# A minibinder against the Streptomyces niveus core-binding domain

The target was the core-binding (CB) domain-containing protein from Streptomyces niveus.

Target sequence: MGLEVGTPFLISPLFEYDVVLNGFFQSPGMRMRAVNTQFGYARDLAAFLTFLWASRRRKGWRDAVEEDHLAYLVWRRRDDDGPRIAGATWNREVAGVDAFYQWAVRSGHVPTGPIPKVAR

Starting binder: MKKEIIIEFELNGVKFEARILISEDGEVIKIIAIKSPSNLKFLRDNEKERKKHIDAFKRIFEEEIEKNKGKDVRVIDEKER

Computed backbone of the complex, before any changes:
């Protein structure tokens, strides 16, 4: 009896389960990834969504725009009050958030994501 | 200041690990990422089971937060990966 590999999921600070958002972790593309990779995406997405919650007037993921992404980049990389992460760390983290939004666009859940395709 | 705690718990024979960021007042202030050893598709597909499980998670997290008042908790720096 070996351990069964599961999928991560997110719930909000108000203990809400967003069925559409968590569908990302149930998608075939995500399901094919290693468990640690899946959890890394969940962690990276959770950090962005927390920023929207805490610093963008509790904005939901569907309402995020390019300005929110820019503010998040500035917070993560440059602000004295932020974590000031390395560029390599940022590139890895933003890739996870971008993967979520590319899925959301392909799946018809939003018309566009907040991350510019040319400014990655 | 702010604390991130890791809660390991079991519900209906399934083991979970959750990471919760709480304020100095003990309020949850971060999107909670939950790791499970199994694929729980019923959370997406079954509203009644979803509500039941979310309510149970809430109770467990509230109990763990209360138990950690005045105790050291595992702290994870946001800068470390």
């Amino acid at each position: 009896m070996g351990l069964e590999v599961g999928t991560p999921f997110l719930i909000s600070p108000l203990f809400e389960y967003d069925v559409v958002l968590n569908g990302f972790f149930q998608s075939p593309g995500m399901r094919m990834r290693a468990v640690n990779t899946q959890f890394g995406y969940a962690r990276d997405l959770a950090a962005f969504l927390t920023f929207l919650w805490a610093s963008r007037r509790r904005k939901g993921w569907r309402d995020a725009v390019e300005e929110d992404h820019l503010a998040y980049l500035v917070w993560r990389r440059r602000d004295d009050d932020g974590p000031r992460i390395a560029g390599a760390t940022w590139n890895r983290e933003v890739a996870g958030v971008d993967a979520f939004y590319q899925w959301a666009v392909r799946s018809g859940h939003v018309p566009t994501g907040p991350i510019p395709k040319v400014a990655r | 200041m702010k604390k991130e705690i890791i809660i390991e718990f079991e519900l209906n024979g399934v083991k979970f690990e959750a990471r919760i960021l709480i304020s100095e007042d003990g309020e949850v202030i971060k999107i909670i990422a939950i790791k499970s050893p199994s694929n729980l598709k019923f959370l997406r597909d079954n509203e009644k089971e979803r509500k039941k499980h979310i309510d149970a998670f809430k109770r467990i997290f509230e109990e763990e937060i209360e138990k950690n008042k005045g105790k050291d908790v595992r702290v994870i720096d946001e800068k470390e990966r």

Every structure and binding effect described here was predicted by computation, and none was measured.

## The binder's helices and the target's Tyr17

The first round changed the binder's isoleucine 29 to alanine and leucine 43 to phenylalanine. Ile29 had grazed the target's Pro13, Thr50 and Trp53, while Leu43 lay against its Phe9 and Tyr17. The modelled interaction was essentially unchanged, and the starting design remained the incumbent, the best so far. Phe43 kept both aromatic partners, suggesting room for either hydrophobic side chain.

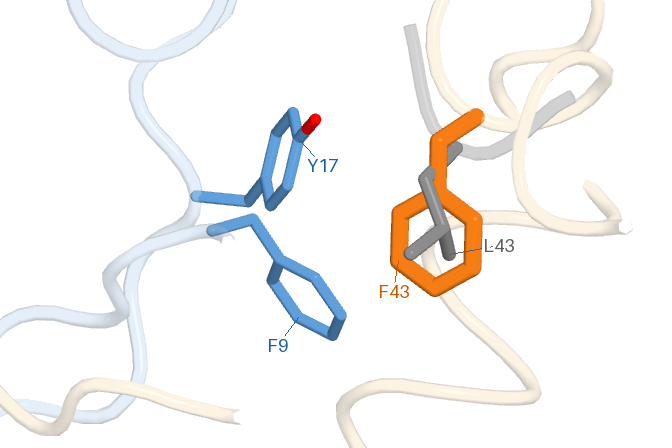
Leucine 43 to phenylalanine beside the target's Phe9 and Tyr17, with the old side chain gray, the new one orange and target residues blue. Dashes in these pictures mark polar contacts in a single prediction; only those that persist from model to model count as bonds in the text.

Round 2 took arginine 50 to serine and isoleucine 54 to leucine, in the binder's second helix. Arg50 had rested on the target's Tyr17 and Val19, and Ile54 on its Ile11, Phe15 and Tyr17. The calculation heavily disfavored the pair. No reliable pose emerged, so any explanation is tentative, but serine may have been too short to cover Tyr17.

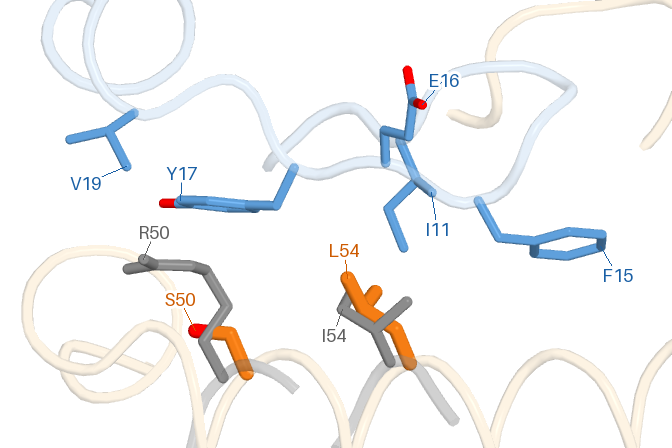
Isoleucine 54 to leucine and arginine 50 to serine, near the target's Ile11, Phe15, Tyr17 and Val19.

Next came arginine 44 to glutamine and lysine 79 to arginine. Arg44 had only brushed the target's Tyr17, Val19 and Gln26, and Lys79 its Pro83. The modelled interaction got stronger, and this became the incumbent. Gln44 hydrogen-bonded to the target's Tyr17 and Val19 backbone and nestled against Tyr17, Asn22 and Gln26, while Arg79 found no lasting partner. An amide, able to both donate and accept hydrogen bonds, plausibly suited this polar patch, though neither change was tested alone.

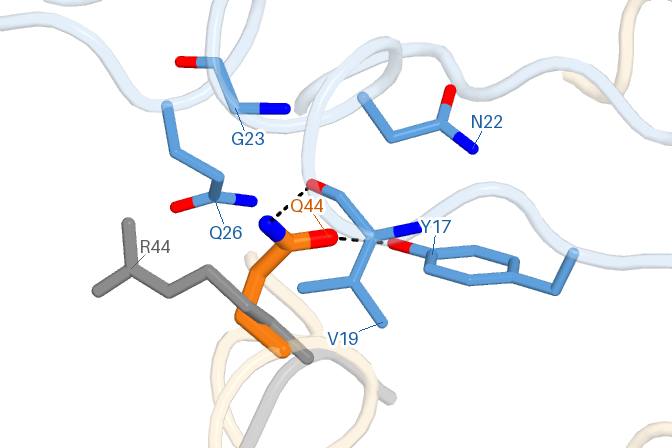
Arginine 44 to glutamine among the target's Tyr17, Val19, Asn22 and Gln26.

## The paired strands and their surroundings

Round 4 changed only proline 37 to asparagine, in a binder loop skimming the target's Val5 and Gly6. The calculation favored it, and it was carried forward. Asn37 itself made little contact. However, the binder's Ser38 now paired backbones with the target's Thr7, and its Asn39 traded a backbone bond with Val5 for one to Gln26. Removing proline's rigid ring probably let the loop settle differently.

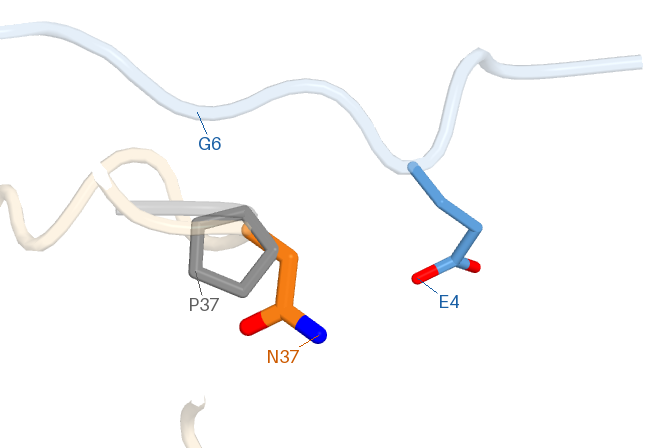
Proline 37 to asparagine near the target's Glu4 and Gly6.

In round 5, isoleucine 32 went to phenylalanine and glutamate 62 to valine. Ile32, in the binder's third strand, met the target's Ile11 through both backbone hydrogen bonds and side-chain packing, whereas Glu62 just reached its Phe15. The modelled interaction weakened, and the incumbent stayed. Phe32 kept the pairing and added the target's Ser12 and Phe15, but the binder's Ala33 left Phe39 and its Asn39 lost the backbone bond to Gln26. The ring may have shifted the strand.

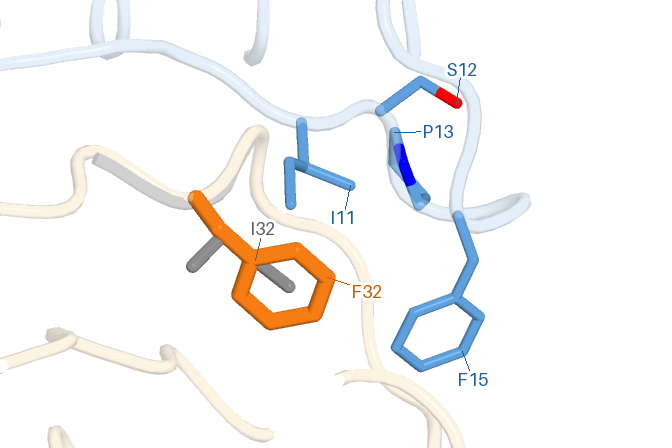
Isoleucine 32 to phenylalanine beside the target's Ile11, Ser12 and Phe15.

Round 6 combined alanine 33 to arginine with phenylalanine 61 to aspartate. Ala33 had sat against the target's Phe39 and Ala42, and Phe61 against its Ile11 and Phe15. The result was a far weaker modelled interaction, with no trustworthy pose. Both changes put charges on nonpolar surfaces, and either could have been responsible.

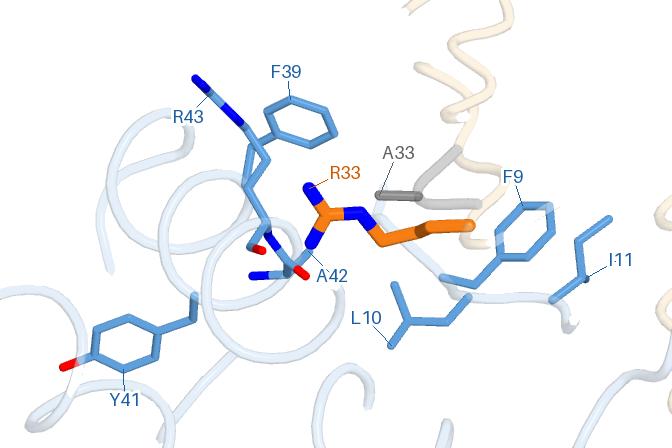
Alanine 33 to arginine, laid onto the earlier design's pose, near the target's Phe39, Ala42 and Arg43.

Isoleucine 32 to tyrosine and isoleucine 54 to tryptophan followed, replacing residues that touched the target's Ile11 and Tyr17, respectively. The calculation strongly disfavored them. Trp54 spread across the target's Phe9, Ile11 and Phe15 through Tyr17, but Tyr32 lost the backbone pairing with Ile11 and moved to Ala46. The binder's Ser38 also let go of Thr7. The added bulk seems to have pried the strands apart.

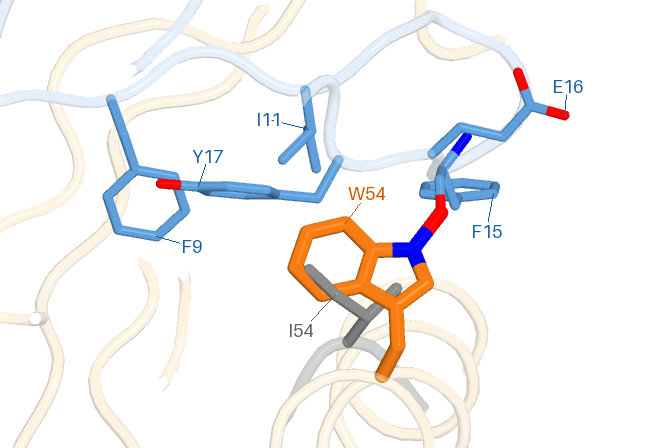
Isoleucine 54 to tryptophan against the target's Phe9, Ile11, Phe15 and Tyr17.

Round 8 tried isoleucine 32 to methionine and asparagine 39 to leucine. The old residues had bonded to the target's Ile11 and Gln26, respectively. Predicted binding weakened. Met32 held Ile11 and reached Phe15, but Leu39 had no stable contact, and the bond from the binder's Ser38 to Thr7 disappeared. A loosened loop may have contributed.

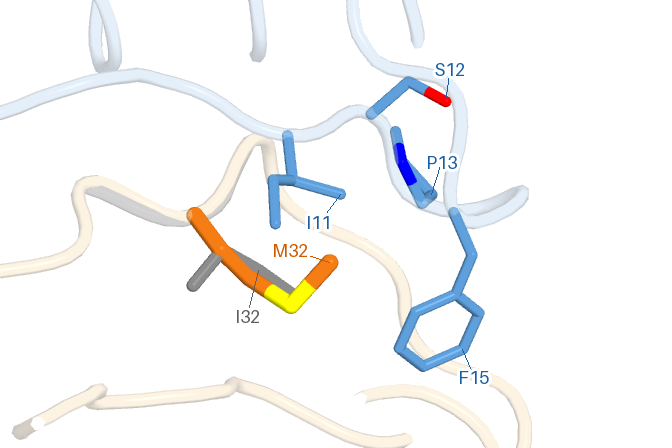
Isoleucine 32 to methionine beside the target's Ile11 and Phe15.

The ninth round changed alanine 33 to tyrosine, next to the target's Phe39 and Ala42, and lysine 58 to tryptophan, on its Phe15. This pair was disfavored by the calculation. Trp58 stayed on Phe15, while Tyr33 kept Ala42 but exchanged Phe39 for the target's Leu10. Together with the arginine result, that hinted at limited room around position 33.

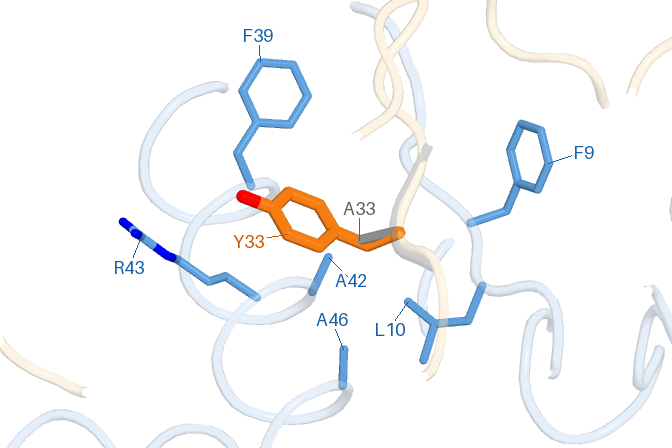
Alanine 33 to tyrosine among the target's Leu10, Phe39 and Ala42.

Round 10 brought isoleucine 34 to tyrosine and phenylalanine 57 to isoleucine. Ile34 had paired backbones with the target's Phe9 and leaned on Phe9 and Ile11, and Phe57 also touched Phe9. The modelled interaction became much weaker. Tyr34 retained those contacts, but Ile57 shifted to Ile11. The binder's Ile31 lost its packing against Ala46 and Thr50, and its Ile32 that against Ile11. Redistributing bulk here apparently unsettled the neighbors.

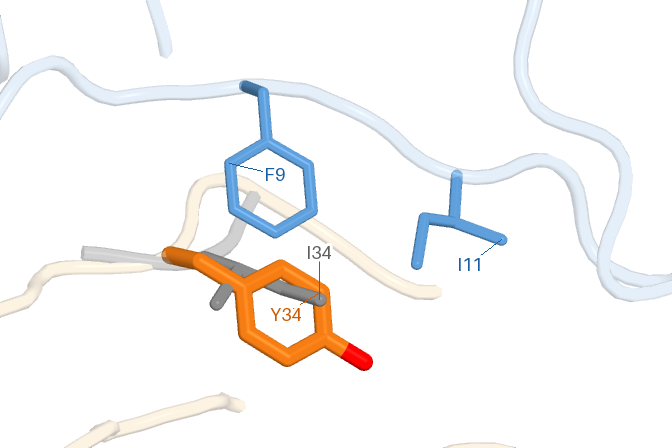
Isoleucine 34 to tyrosine beside the target's Phe9 and Ile11.

Then came isoleucine 32 to valine and asparagine 39 to glutamate, again at the binder's links to the target's Ile11 and Gln26. The calculation preferred the incumbent. Val32 preserved the Ile11 contacts, but Glu39 lost the backbone bond to Gln26 and only skimmed it and Thr7. Both replacements of Asn39 had now broken that bond, though each came with a change at position 32.

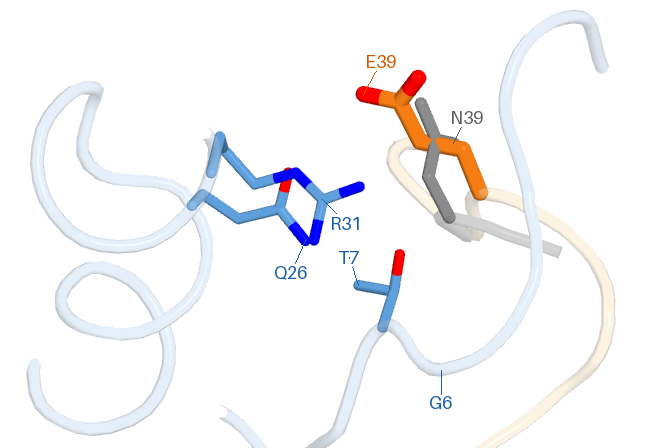
Asparagine 39 to glutamate near the target's Thr7 and Gln26.

Round 12 changed isoleucine 32 to glutamate and lysine 35 to glutamate. Ile32 had held the target's Ile11, and Lys35 had lain along its Phe39. Predicted binding fell sharply. Glu35 stayed on Phe39 and formed a salt bridge with the target's Arg43, but Glu32 abandoned Ile11, backbone pairing included. The salt bridge probably could not repay the loss of that hydrophobic anchor.

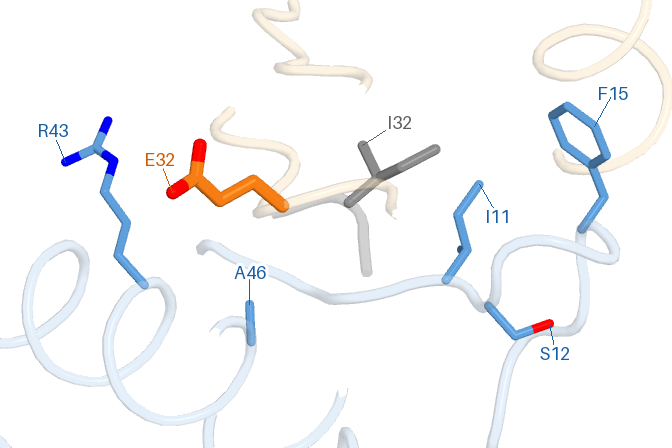
Isoleucine 32 to glutamate near the target's Ile11, Arg43 and Ala46.

## Around the target's Pro13, Thr50 and Phe9

In round 13, isoleucine 31 went to leucine and arginine 50 to lysine. Ile31 had touched the target's Leu10, Pro13, Ala46, Leu49 and Thr50, with a backbone hydrogen bond to Thr50. Arg50 had covered its Tyr17 and Val19. The modelled interaction held steady, as did the incumbent. Leu31 gave up only Leu10, and Lys50 still lay on Tyr17, presumably because lysine, unlike serine, has a long hydrocarbon stem.

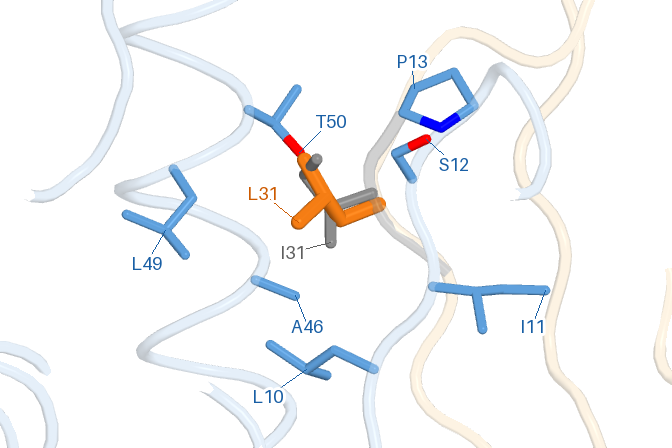
Isoleucine 31 to leucine among the target's Leu10, Pro13, Ala46, Leu49 and Thr50.

Round 14 paired valine 28 to isoleucine with lysine 30 to glycine. Val28 had rested on the target's Pro13, and Lys30 on its Thr50. The modelled interaction strengthened, making this the new incumbent. Ile28 reached the target's Phe15 as well as Pro13, while Gly30 made only glancing contact. The binder's Ile31 stopped packing against Pro13 and Thr50, and its Arg19 settled on Phe39, despite the like charge of the target's Arg43 nearby. Longer hydrophobic reach, a more flexible loop or both may have helped.

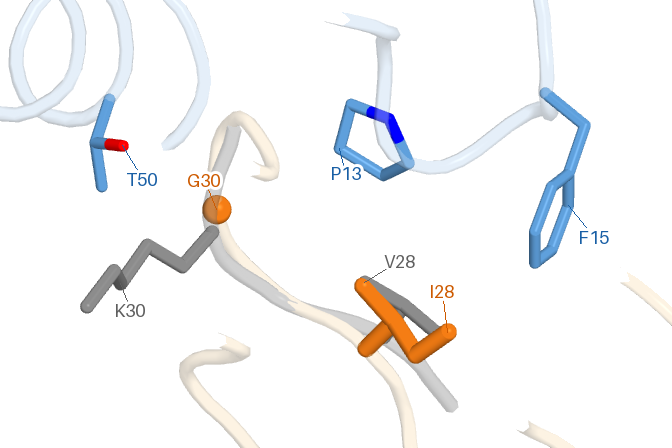
Valine 28 to isoleucine and lysine 30 to glycine, beside the target's Pro13, Phe15 and Thr50.

Next were isoleucine 34 to valine, on the target's Phe9 and Ile11, and arginine 59 to lysine, which had no regular partner. The calculation showed no clear preference, so neither was kept. Val34 preserved the packing and the backbone pairing with Phe9, as might be expected of another branched, strand-friendly residue.

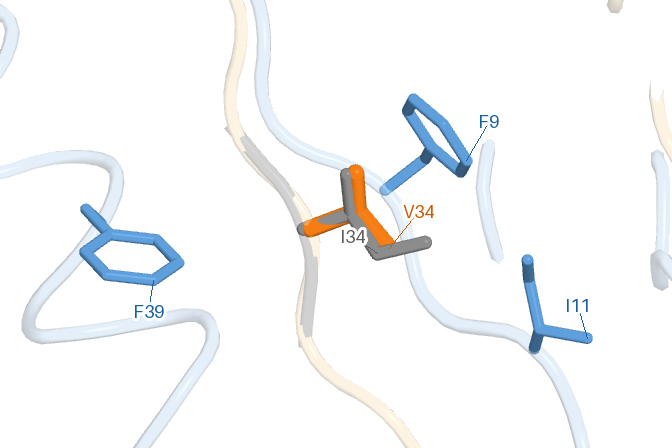
Isoleucine 34 to valine against the target's Phe9 and Ile11.

Round 16 changed isoleucine 31 to glutamate and serine 36 to alanine. Ile31 by then contacted the target's Leu10, Ser12, Ala46 and Leu49, plus Thr50 through its backbone, and Ser36 brushed Gly6. Predicted binding hardly moved, and the incumbent stood. Glu31 kept the Thr50 bond and most of the packing, swapping Ser12 for Ile11. Its methylene groups may have supplied enough nonpolar surface.

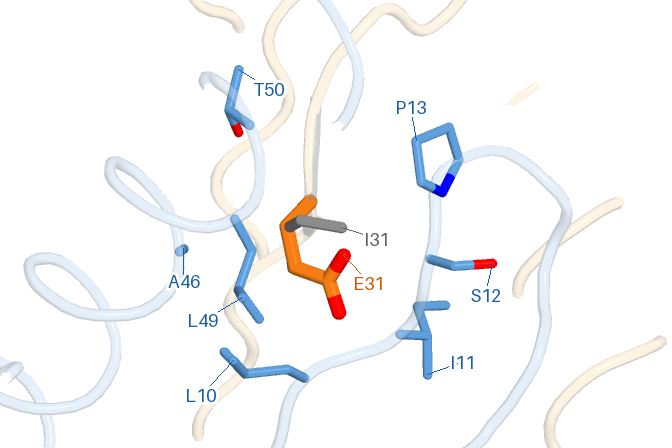
Isoleucine 31 to glutamate among the target's Leu10, Ile11, Ala46, Leu49 and Thr50.

Isoleucine 34 to valine returned in round 17, with glutamate 78 to valine. Ile34 had lain on the target's Phe9 and Ile11, and Glu78 formed a salt bridge with its Arg76. The variant came out level in the calculation and was set aside. Val34 held Phe9 but not Ile11, which the binder's Ile54 and Phe57 picked up. The lost bridge may have been dispensable, or offset by a new one from the binder's Glu4 to the target's Arg43.

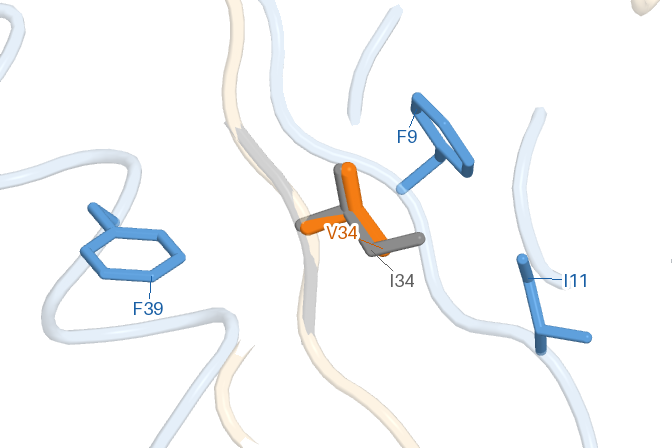
Isoleucine 34 to valine near the target's Phe9, Ile11 and Phe39.

Round 18 joined isoleucine 31 to glutamate with lysine 41 to serine. Ile31 had occupied its site by the target's Leu10, Ala46 and Leu49, while Lys41 scarcely reached Gln26. The modelled interaction was comparable, leaving the incumbent in place. Glu31 sat as in round 16 and Ser41 stayed peripheral, further suggesting that position 31 tolerated a charge.

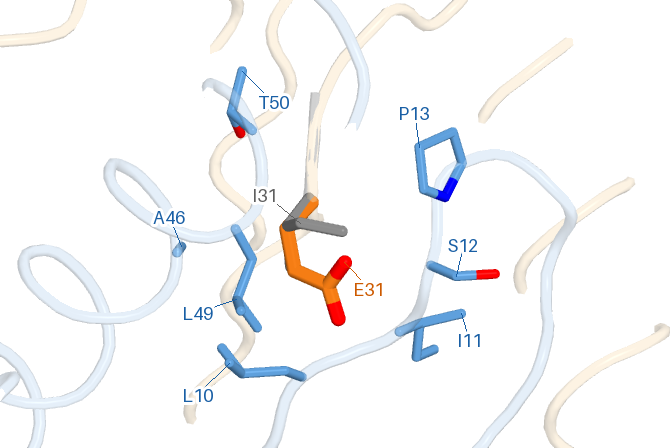
Isoleucine 31 to glutamate beside the target's Leu10, Ala46, Leu49 and Thr50.

## The target's Gln26 patch

Round 19 changed glutamine 44 to lysine and arginine 81 to phenylalanine. Gln44 had hydrogen-bonded to the target's Tyr17 and Val19 and touched Asn22 and Gln26, while Arg81 had no settled contact. The calculation rated the variant about equal, and it was not adopted. Lys44 retained only packing on Gln26, and the binder's Ser36 gained a backbone bond with the target's Gly6. The contacts do not clearly explain the tie, which cautions against crediting round 3 to glutamine's hydrogen bonds alone.

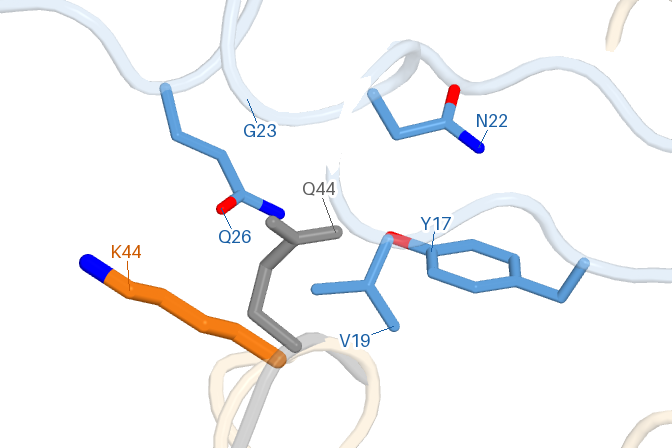
Glutamine 44 to lysine near the target's Tyr17, Val19, Asn22 and Gln26.

## What the target asks of a binder

The best design was the incumbent from round 14, carrying Ile28, Gly30, Asn37, Gln44 and Arg79. Its modelled interaction was far stronger than the starting binder's, and its interface was predicted with confidence.

Final binder: MKKEIIIEFELNGVKFEARILISEDGEIIGIIAIKSNSNLKFLQDNEKERKKHIDAFKRIFEEEIEKNKGKDVRVIDERER

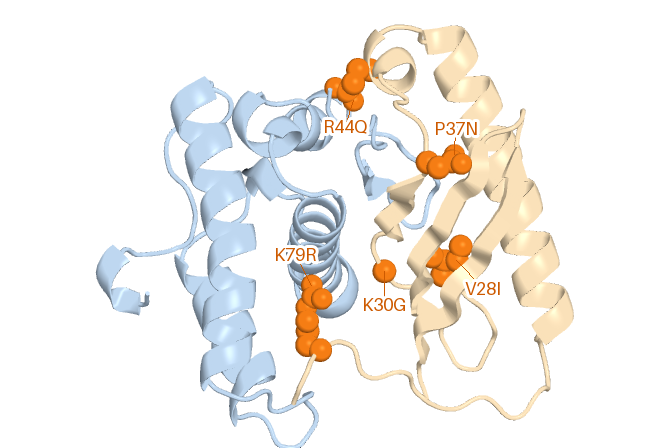
The final complex, with the target pale blue, the binder pale orange and side chains that differ from the start as orange spheres.

The predictions favored a binder strand paired with the target's, position 32 opposite Ile11 and position 34 opposite Phe9. They preferred isoleucine at 32, alanine at 33 and isoleucine or valine at 34. Around that strand, the binder's Leu43, Ile54, Phe57 and Phe61 covered the target's Phe9, Phe15 and Tyr17, helped by long side chains at 50 and 58.

At the edges, the calculation favored isoleucine at binder position 28 together with glycine at 30, asparagine over proline at 37, and keeping Asn39. Position 31 accepted isoleucine, leucine or glutamate, each retaining the backbone bond to the target's Thr50. Glutamine fitted position 44, though lysine did about as well.

Since nearly all changes came in pairs, the warnings are inferences. The predictions argued against aromatic bulk at binder positions 32 to 34, charges at 32, 33 or 61, and a short side chain at 50. Above all, they disfavored gaining a local contact at the expense of the strand pairing.